A phenylalanine on a loop stood out at the binding site on the target, a bacterial NAD(P)H-flavin reductase. Near its ring lay a helical patch of proline, valine and alanines, bordered by polar side chains. All structures and binding effects described here were computed, not measured.

Target sequence: MTISGPFGEFFAKETDAEMVFIGGGAGMAPMRSHIFDQLKRLHSTRKISFWYGARSLREMFYDEEFEQLARDNPNFTFHVALSDPLPEDNWTGHTGFIHNVLYENYLRDHPAPEDCEFYMCGPPVMNAAVIKMLKDLGVEDENILLDDFGG

Starting minibinder, 73 residues: RLSERFLALADALIEILEARSDDPDARDALEIAEFFLEEFDPNDENIKDMIDYFGQNLPDSEELRKLREAAHQ

Folding the sequences together gives this model.
Amino acid sequence: MTISGPFGEFFAKETDAEMVFIGGGAGMAPMRSHIFDQLKRLHSTRKISFWYGARSLREMFYDEEFEQLARDNPNFTFHVALSDPLPEDNWTGHTGFIHNVLYENYLRDHPAPEDCEFYMCGPPVMNAAVIKMLKDLGVEDENILLDDFGG
Amino acid sequence: RLSERFLALADALIEILEARSDDPDARDALEIAEFFLEEFDPNDENIKDMIDYFGQNLPDSEELRKLREAAHQ
């Protein structure tokens, strides 16, 4: 595992670097805690995005809270990808696994992904998928922060 | 820890994914599975979760059904 050392509970560096949060499954709650801390407690003005992967809308929690957060904070955006949307979802948003959605819709054309900080929490295989994509883009290990579920 | 049983299940998943290499989702899953197995040192529970994770997006088949059943014994 390349993620090492204790990171502060906020994962904030004393920089203006863009923050990209990636979540899946039970990782929604830790990501919510970190993102709300940045925007509501610290009033961060850094560019922040949250990319969340779920199978279908049945698995979503807190989505209205993040939508409101994005309306209230111009520096924050919230993006959902459904890998197996149900017919009743009537889903017209992103489909597929979150690592592909993030790459195809944001990072592929990003001017400097290697300068971003990436914070992730989700199932180990999702974390592996995201990390593989980030390393292929040239993101260094010190900018890839995995919340607490190593191994 | 990773048992011989779950190592064999992971190998079986790889074979299923390789057999479907003309499907972009299967190719992507294969690359991720190989990276995961090589770099993350997974335990039995992680292998079971990987099989479940990719199983939702693979076309149903006798091999996949048996693999998922075996992972849950």

In the starting model, the binder's second helix laid I32, F35 and F36 across the patch, with D28 and E31 making polar contacts and F40 reaching in from a loop. Its third helix brought M50, Y53, F54, Q56 and N57 to the surface formed by the target's V125, F97 and R55. Each variant was made from the best binder so far, the working design, and compared with it.

The swaps F40L/M50Y/Y53V sent predicted affinity sharply down. The binder's F40 had rested on the target's N127, A128 and I131, M50 on target V125, and Y53 on target F97 and V125. The variant could not be placed reliably, so the cost of losing two rings could not be separated from that of adding one.

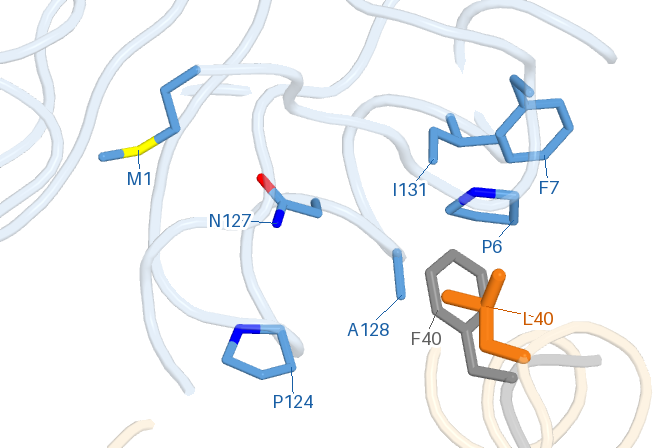
F40L near target P124, N127, A128 and I131, with the old side chain gray, the new one orange and target residues blue. Each close-up shows one of several predicted models, with close polar atoms joined by dashes; the discussion ignores those that don't recur across predictions.

Carrying N46D/Q56L, the binder was predicted to attach more firmly. Position 46 grazed target P124 before and after, and leucine kept glutamine's contact with target R55, perhaps suiting the arginine's hydrocarbon stem better. Elsewhere, binder Y53 gained target M126 and N57 gained target S83, while F40 lost target I131. Both swaps entered the working design, their separate contributions unknown.

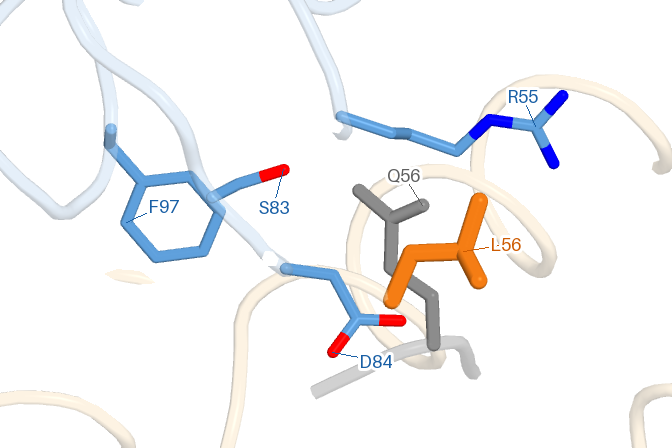
Q56L beside target R55, S83, D84 and F97.

Modelled affinity following I32L/M50W turned out far lower. Binder I32 had sat against target H99 and A129, and M50 against target V125. No trustworthy bound arrangement emerged. Leucine branches differently from isoleucine, and tryptophan is much bulkier than methionine, so either might have spoiled a close fit despite remaining hydrophobic.

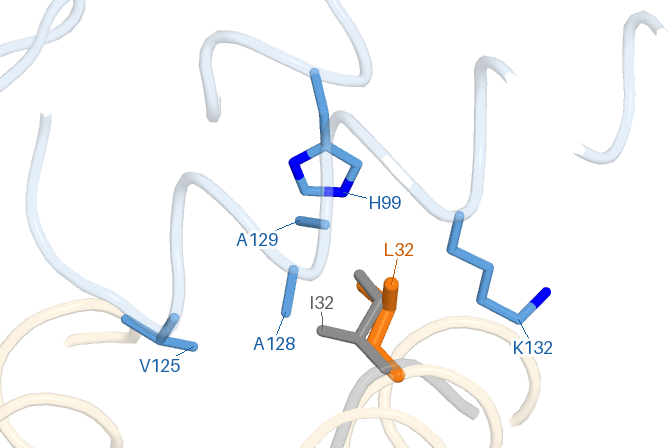
I32L among target H99, V125, A128, A129 and K132.

The I32F/F35E variant's computed affinity appeared far below the working design's, and its position on the target was uncertain. Phenylalanine may have crowded the space by target H99 and A129. Glutamate might have paired with target K132, but it also put a charge where F35 had covered the target's nonpolar A128 and I131.

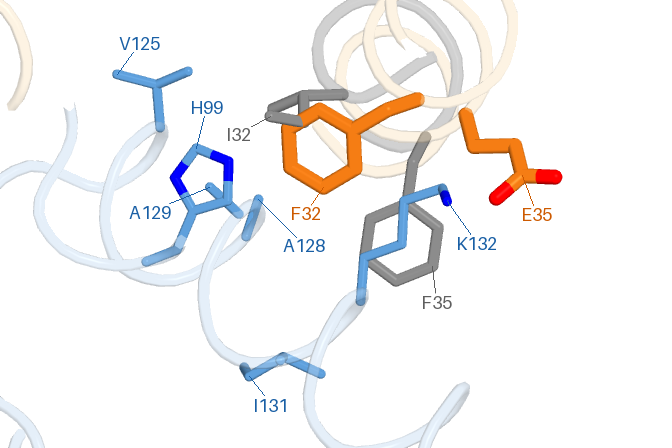
I32F/F35E overlaid on the earlier design's pose, near target H99, A128, A129, I131 and K132.

D46E/D49N/F54V registered a drop in predicted affinity. Binder E46 settled onto target P124 and N49 brushed target V125, but V54 lost the phenylalanine's hold on target F97 and V125. The hydrogen bond from binder D28 to target N100 also disappeared. Valine was probably too short to replace the ring, though that swap was not tested alone.

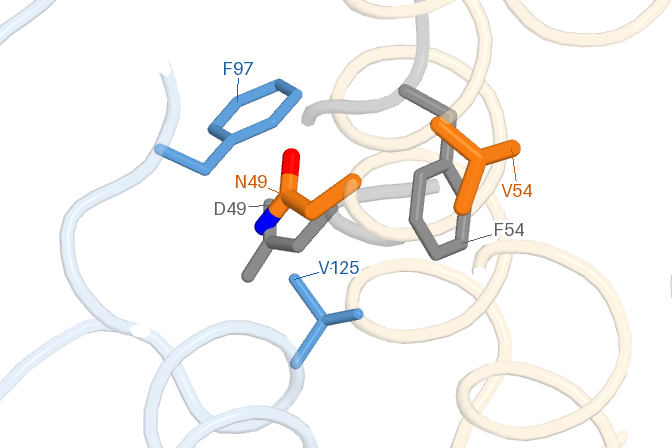
F54V and D49N with target F97 and V125.

With E31R/F36I, the binder was expected to attach much less firmly. E31 had formed a salt bridge with target K132, while F36 had covered target P124, V125 and A128. Arginine would face the lysine with a like charge, making repulsion a plausible cause, but there was no dependable model of the complex to confirm it.

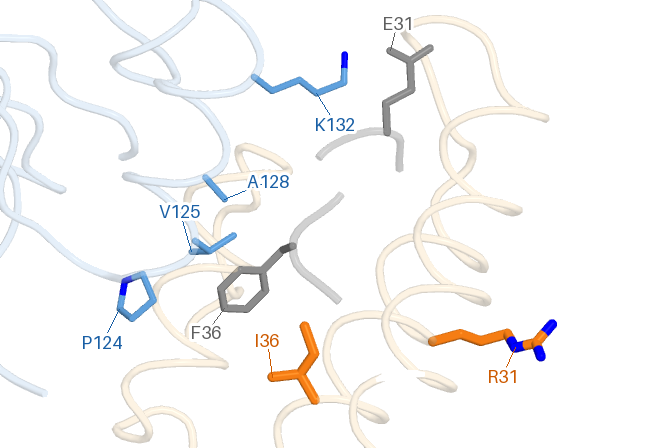
E31R/F36I overlaid on the earlier design's pose, beside target P124, V125, A128 and K132.

Predicted affinity after L56V/N57W came out about the same. Position 56 moved from target R55 to target D84 and F97. Tryptophan kept target F97 and reached target H99, but gave up asparagine's hydrogen bond to target S83, and binder F54 lost target V125. Gains and losses may have cancelled, and neither swap was kept.

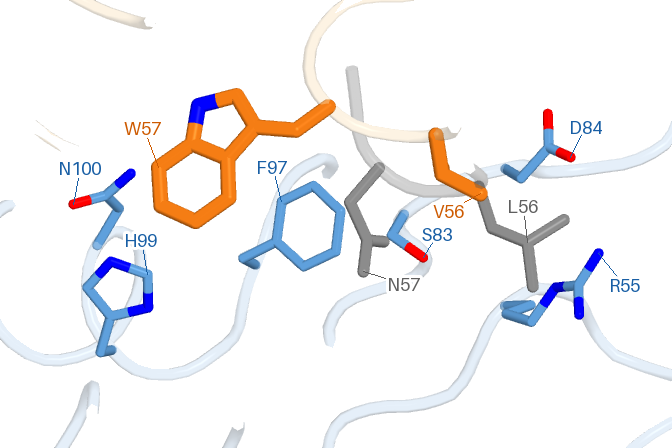
L56V/N57W among target R55, S83, D84, F97 and H99.

Compared with the working design, F40Y/Y53F seemed to have much lower modelled affinity. One ring gained a hydroxyl and the other lost one. Position 40 still touched target A128, and position 53 kept target F97 and V125 but lost M126. These modest changes in contact did not explain so large a decline.

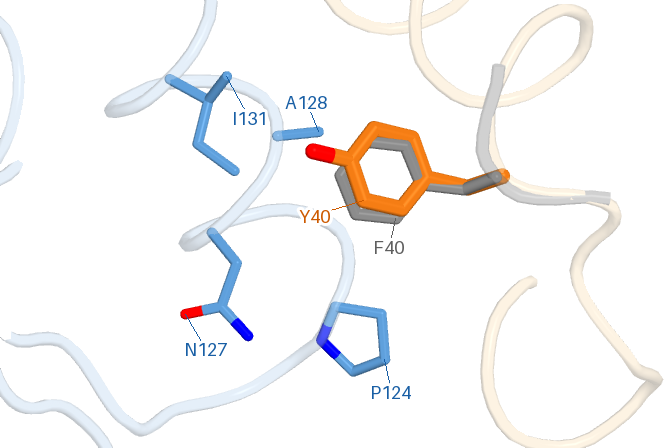
F40Y near target P124, N127, A128 and I131.

For I32S/F36I, the affinity prediction pointed steeply down, with no convincing placement on the target. Small, polar serine would poorly replace isoleucine against target H99 and A129, and F36I removed the ring lying over target P124, V125 and A128. Every swap of binder I32 had now accompanied a large loss, though always alongside another change.

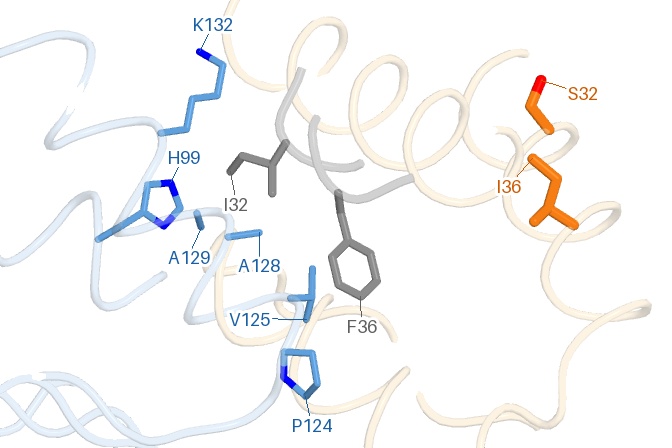
I32S/F36I overlaid on the earlier design's pose, near target H99, P124, V125, A128 and A129.

Bearing F35I/F36V/Y53W, the binder was predicted to hold on more firmly. The smaller I35 retained only target A128, and V36 retained target P124 and V125. Tryptophan kept tyrosine's contacts with target F97 and V125 and exchanged M126 for H99 and A129.

The surrounding contacts shifted too. Binder D28 traded hydrogen bonds to target H99 and N100 for a salt bridge with target K132, I32 moved from target H99 to A128, and F40 gained target P124. Trimming the second helix while enlarging a ring on the third may have let the binder seat differently. All three swaps were carried forward, with credit belonging to the set.

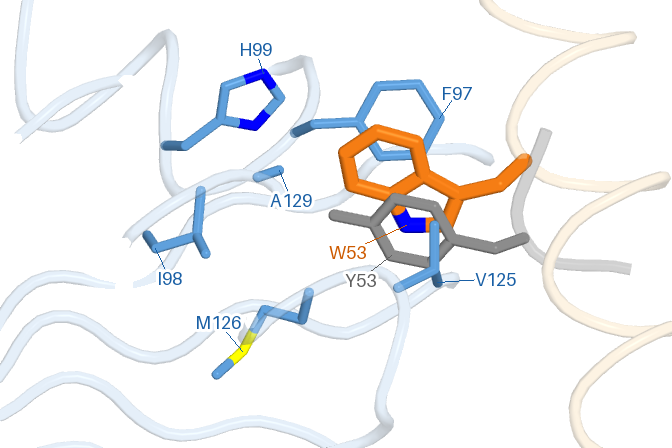
Y53W among target F97, H99, V125, M126 and A129.

Computed affinity following D28F/F40Y/L56F proved far lower, and the bound position was unresolved. D28F removed the charge that had paired with target K132. F40 had been nestled among target P124, N127, A128, I131 and L146, where an added hydroxyl might fit badly. A ring at position 56 might also have crowded leucine's former partners, target D84 and F97.

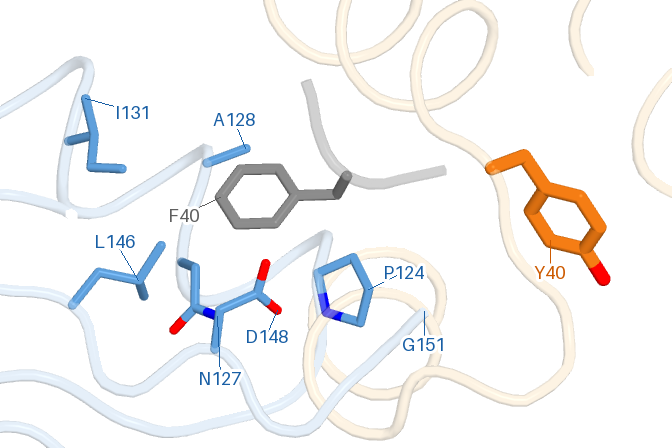
F40Y overlaid on the earlier design's pose, among target P124, N127, A128, I131 and L146.

The D28E/N57F variant's predicted affinity emerged higher than the working design's. Glutamate, one carbon longer than aspartate, hydrogen-bonded to target H99 and lay against target K132 in place of the earlier salt bridge. Position 57 still met target F97, now ring against ring, which plausibly buried more nonpolar surface. Binder L56 also regained target R55. Both swaps joined the working design.

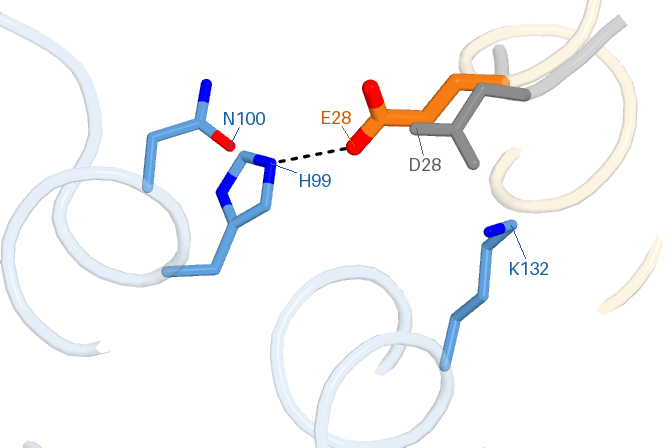
D28E beside target H99, N100 and K132.

M50V/F57S pushed predicted affinity far down, leaving no reliable picture of the complex. Binder M50 had reached target V125, and F57 had leaned on target F97. Both replacements were shorter, and serine was polar, so the third helix may have lost its hydrophobic grip at two places. Valine is also less at home in a helix than methionine.

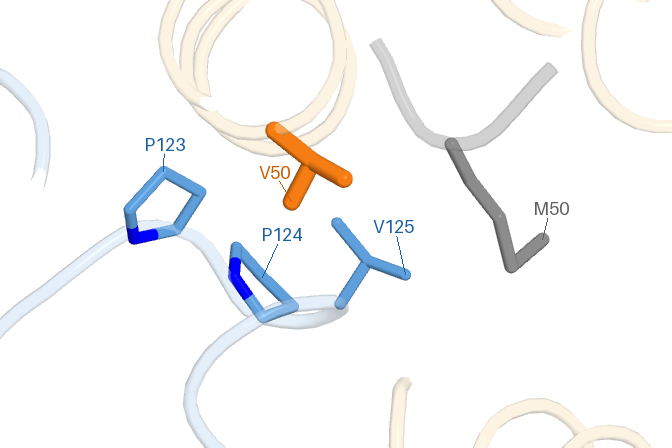
M50V overlaid on the earlier design's pose, near target P123, P124 and V125.

Carrying D41N/L64V, the binder was expected to attach about as firmly as before. Position 41 lay in a loop and position 64 in the fourth helix, and neither made lasting contact with the target before or after. That was consistent with the neutral result, and the working design stayed as it was.

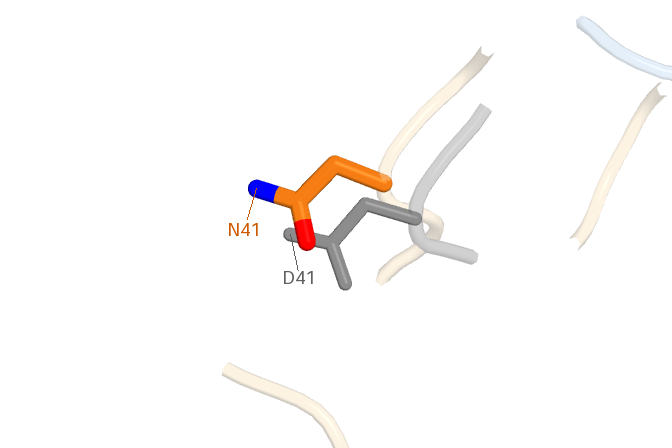
D41N, with no target residue close enough to be drawn.

Modelled affinity after F40S/D46L/D52N ended up much lower. Serine kept none of F40's contacts with target P124, N127, A128, I131 and L146. Binder L46 still met target P124, N52 lost a faint contact with target R55, and I32 came away from target A128. Vacating the phenylalanine's niche was the likeliest cause, although two negative charges were removed with it.

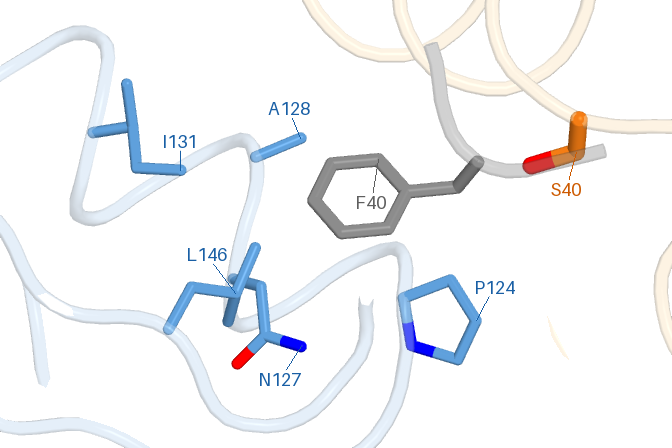
F40S among target P124, N127, A128, I131 and L146.

The D41N/E45D/D49E variant appeared roughly level with the working design in computed affinity. Binder positions 41 and 45 stayed clear of the target. Glutamate at position 49 rested on target P123, where aspartate had only skimmed P123 and V125. That closer contact brought no evident benefit, and the swaps were not retained.

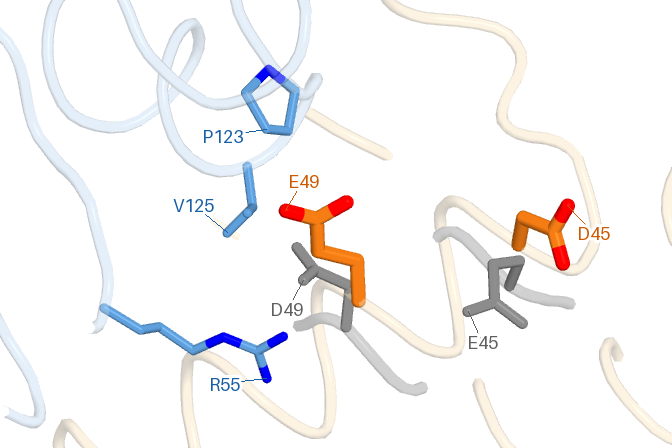
D49E and E45D with target R55, P123 and V125.

With I35Y/L56A, the affinity prediction moved down. Tyrosine kept target A128 but exchanged K132 for I131. Alanine only grazed target F97, whereas leucine had spanned target R55, D84 and F97. Binder E28, I32 and F40 also lost target K132, A128 and L146, respectively. The larger ring may have displaced its neighbors while alanine left a gap.

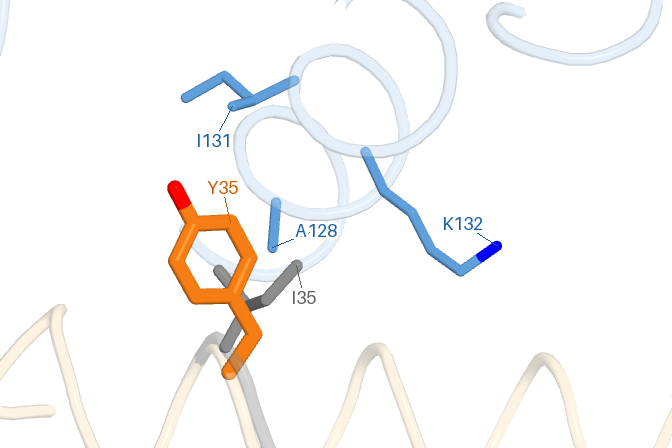
I35Y beside target A128, I131 and K132.

The best design overall carried D28E/F35I/F36V/N46D/Y53W/Q56L/N57F. It was predicted to bind far better than the starting minibinder, with a confidently modelled interface.

Final sequence: RLSERFLALADALIEILEARSDDPDAREALEIAEIVLEEFDPNDEDIKDMIDWFGLFLPDSEELRKLREAAHQ

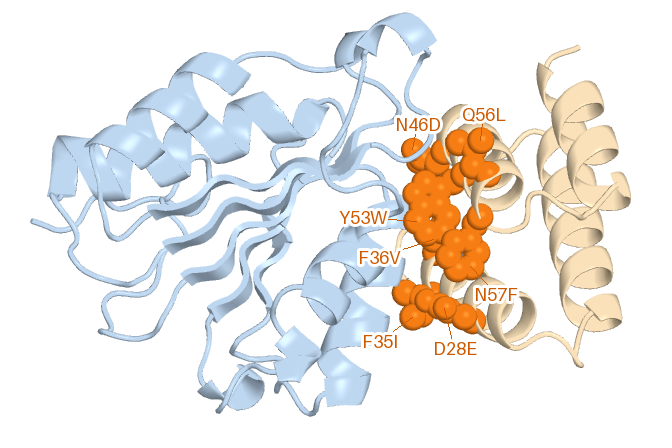
The whole final complex, with the target pale blue, the binder pale orange and side chains that differ from the start as orange spheres.

Taken together, the predictions favored large hydrophobic side chains on the binder's third helix, gathered around the target's F97 and V125. Binder W53 bridged the two, L56 and F57 flanked the target's ring, and M50 and F54 covered its valine, with D46 nearby at target P124. On the second helix, they favored the compact I32, I35 and V36 over the target's helical patch, the latter two in combination with W53. Acidic side chains at binder positions 28 and 31 suited target H99 and K132, and phenylalanine at position 40 suited the niche between target P124 and L146.

The predictions disfavored variants that replaced binder I32 or F40, shortened positions 50, 54, 56 or 57 to small side chains such as alanine or serine (or valine at 50 and 54), put a bulky ring at 50, or removed the acid at 28 or 31. Since these swaps came in groups, each warning remained an inference. Conservative swaps at binder positions 41, 45 and 64, away from the interface, offered no predicted gain.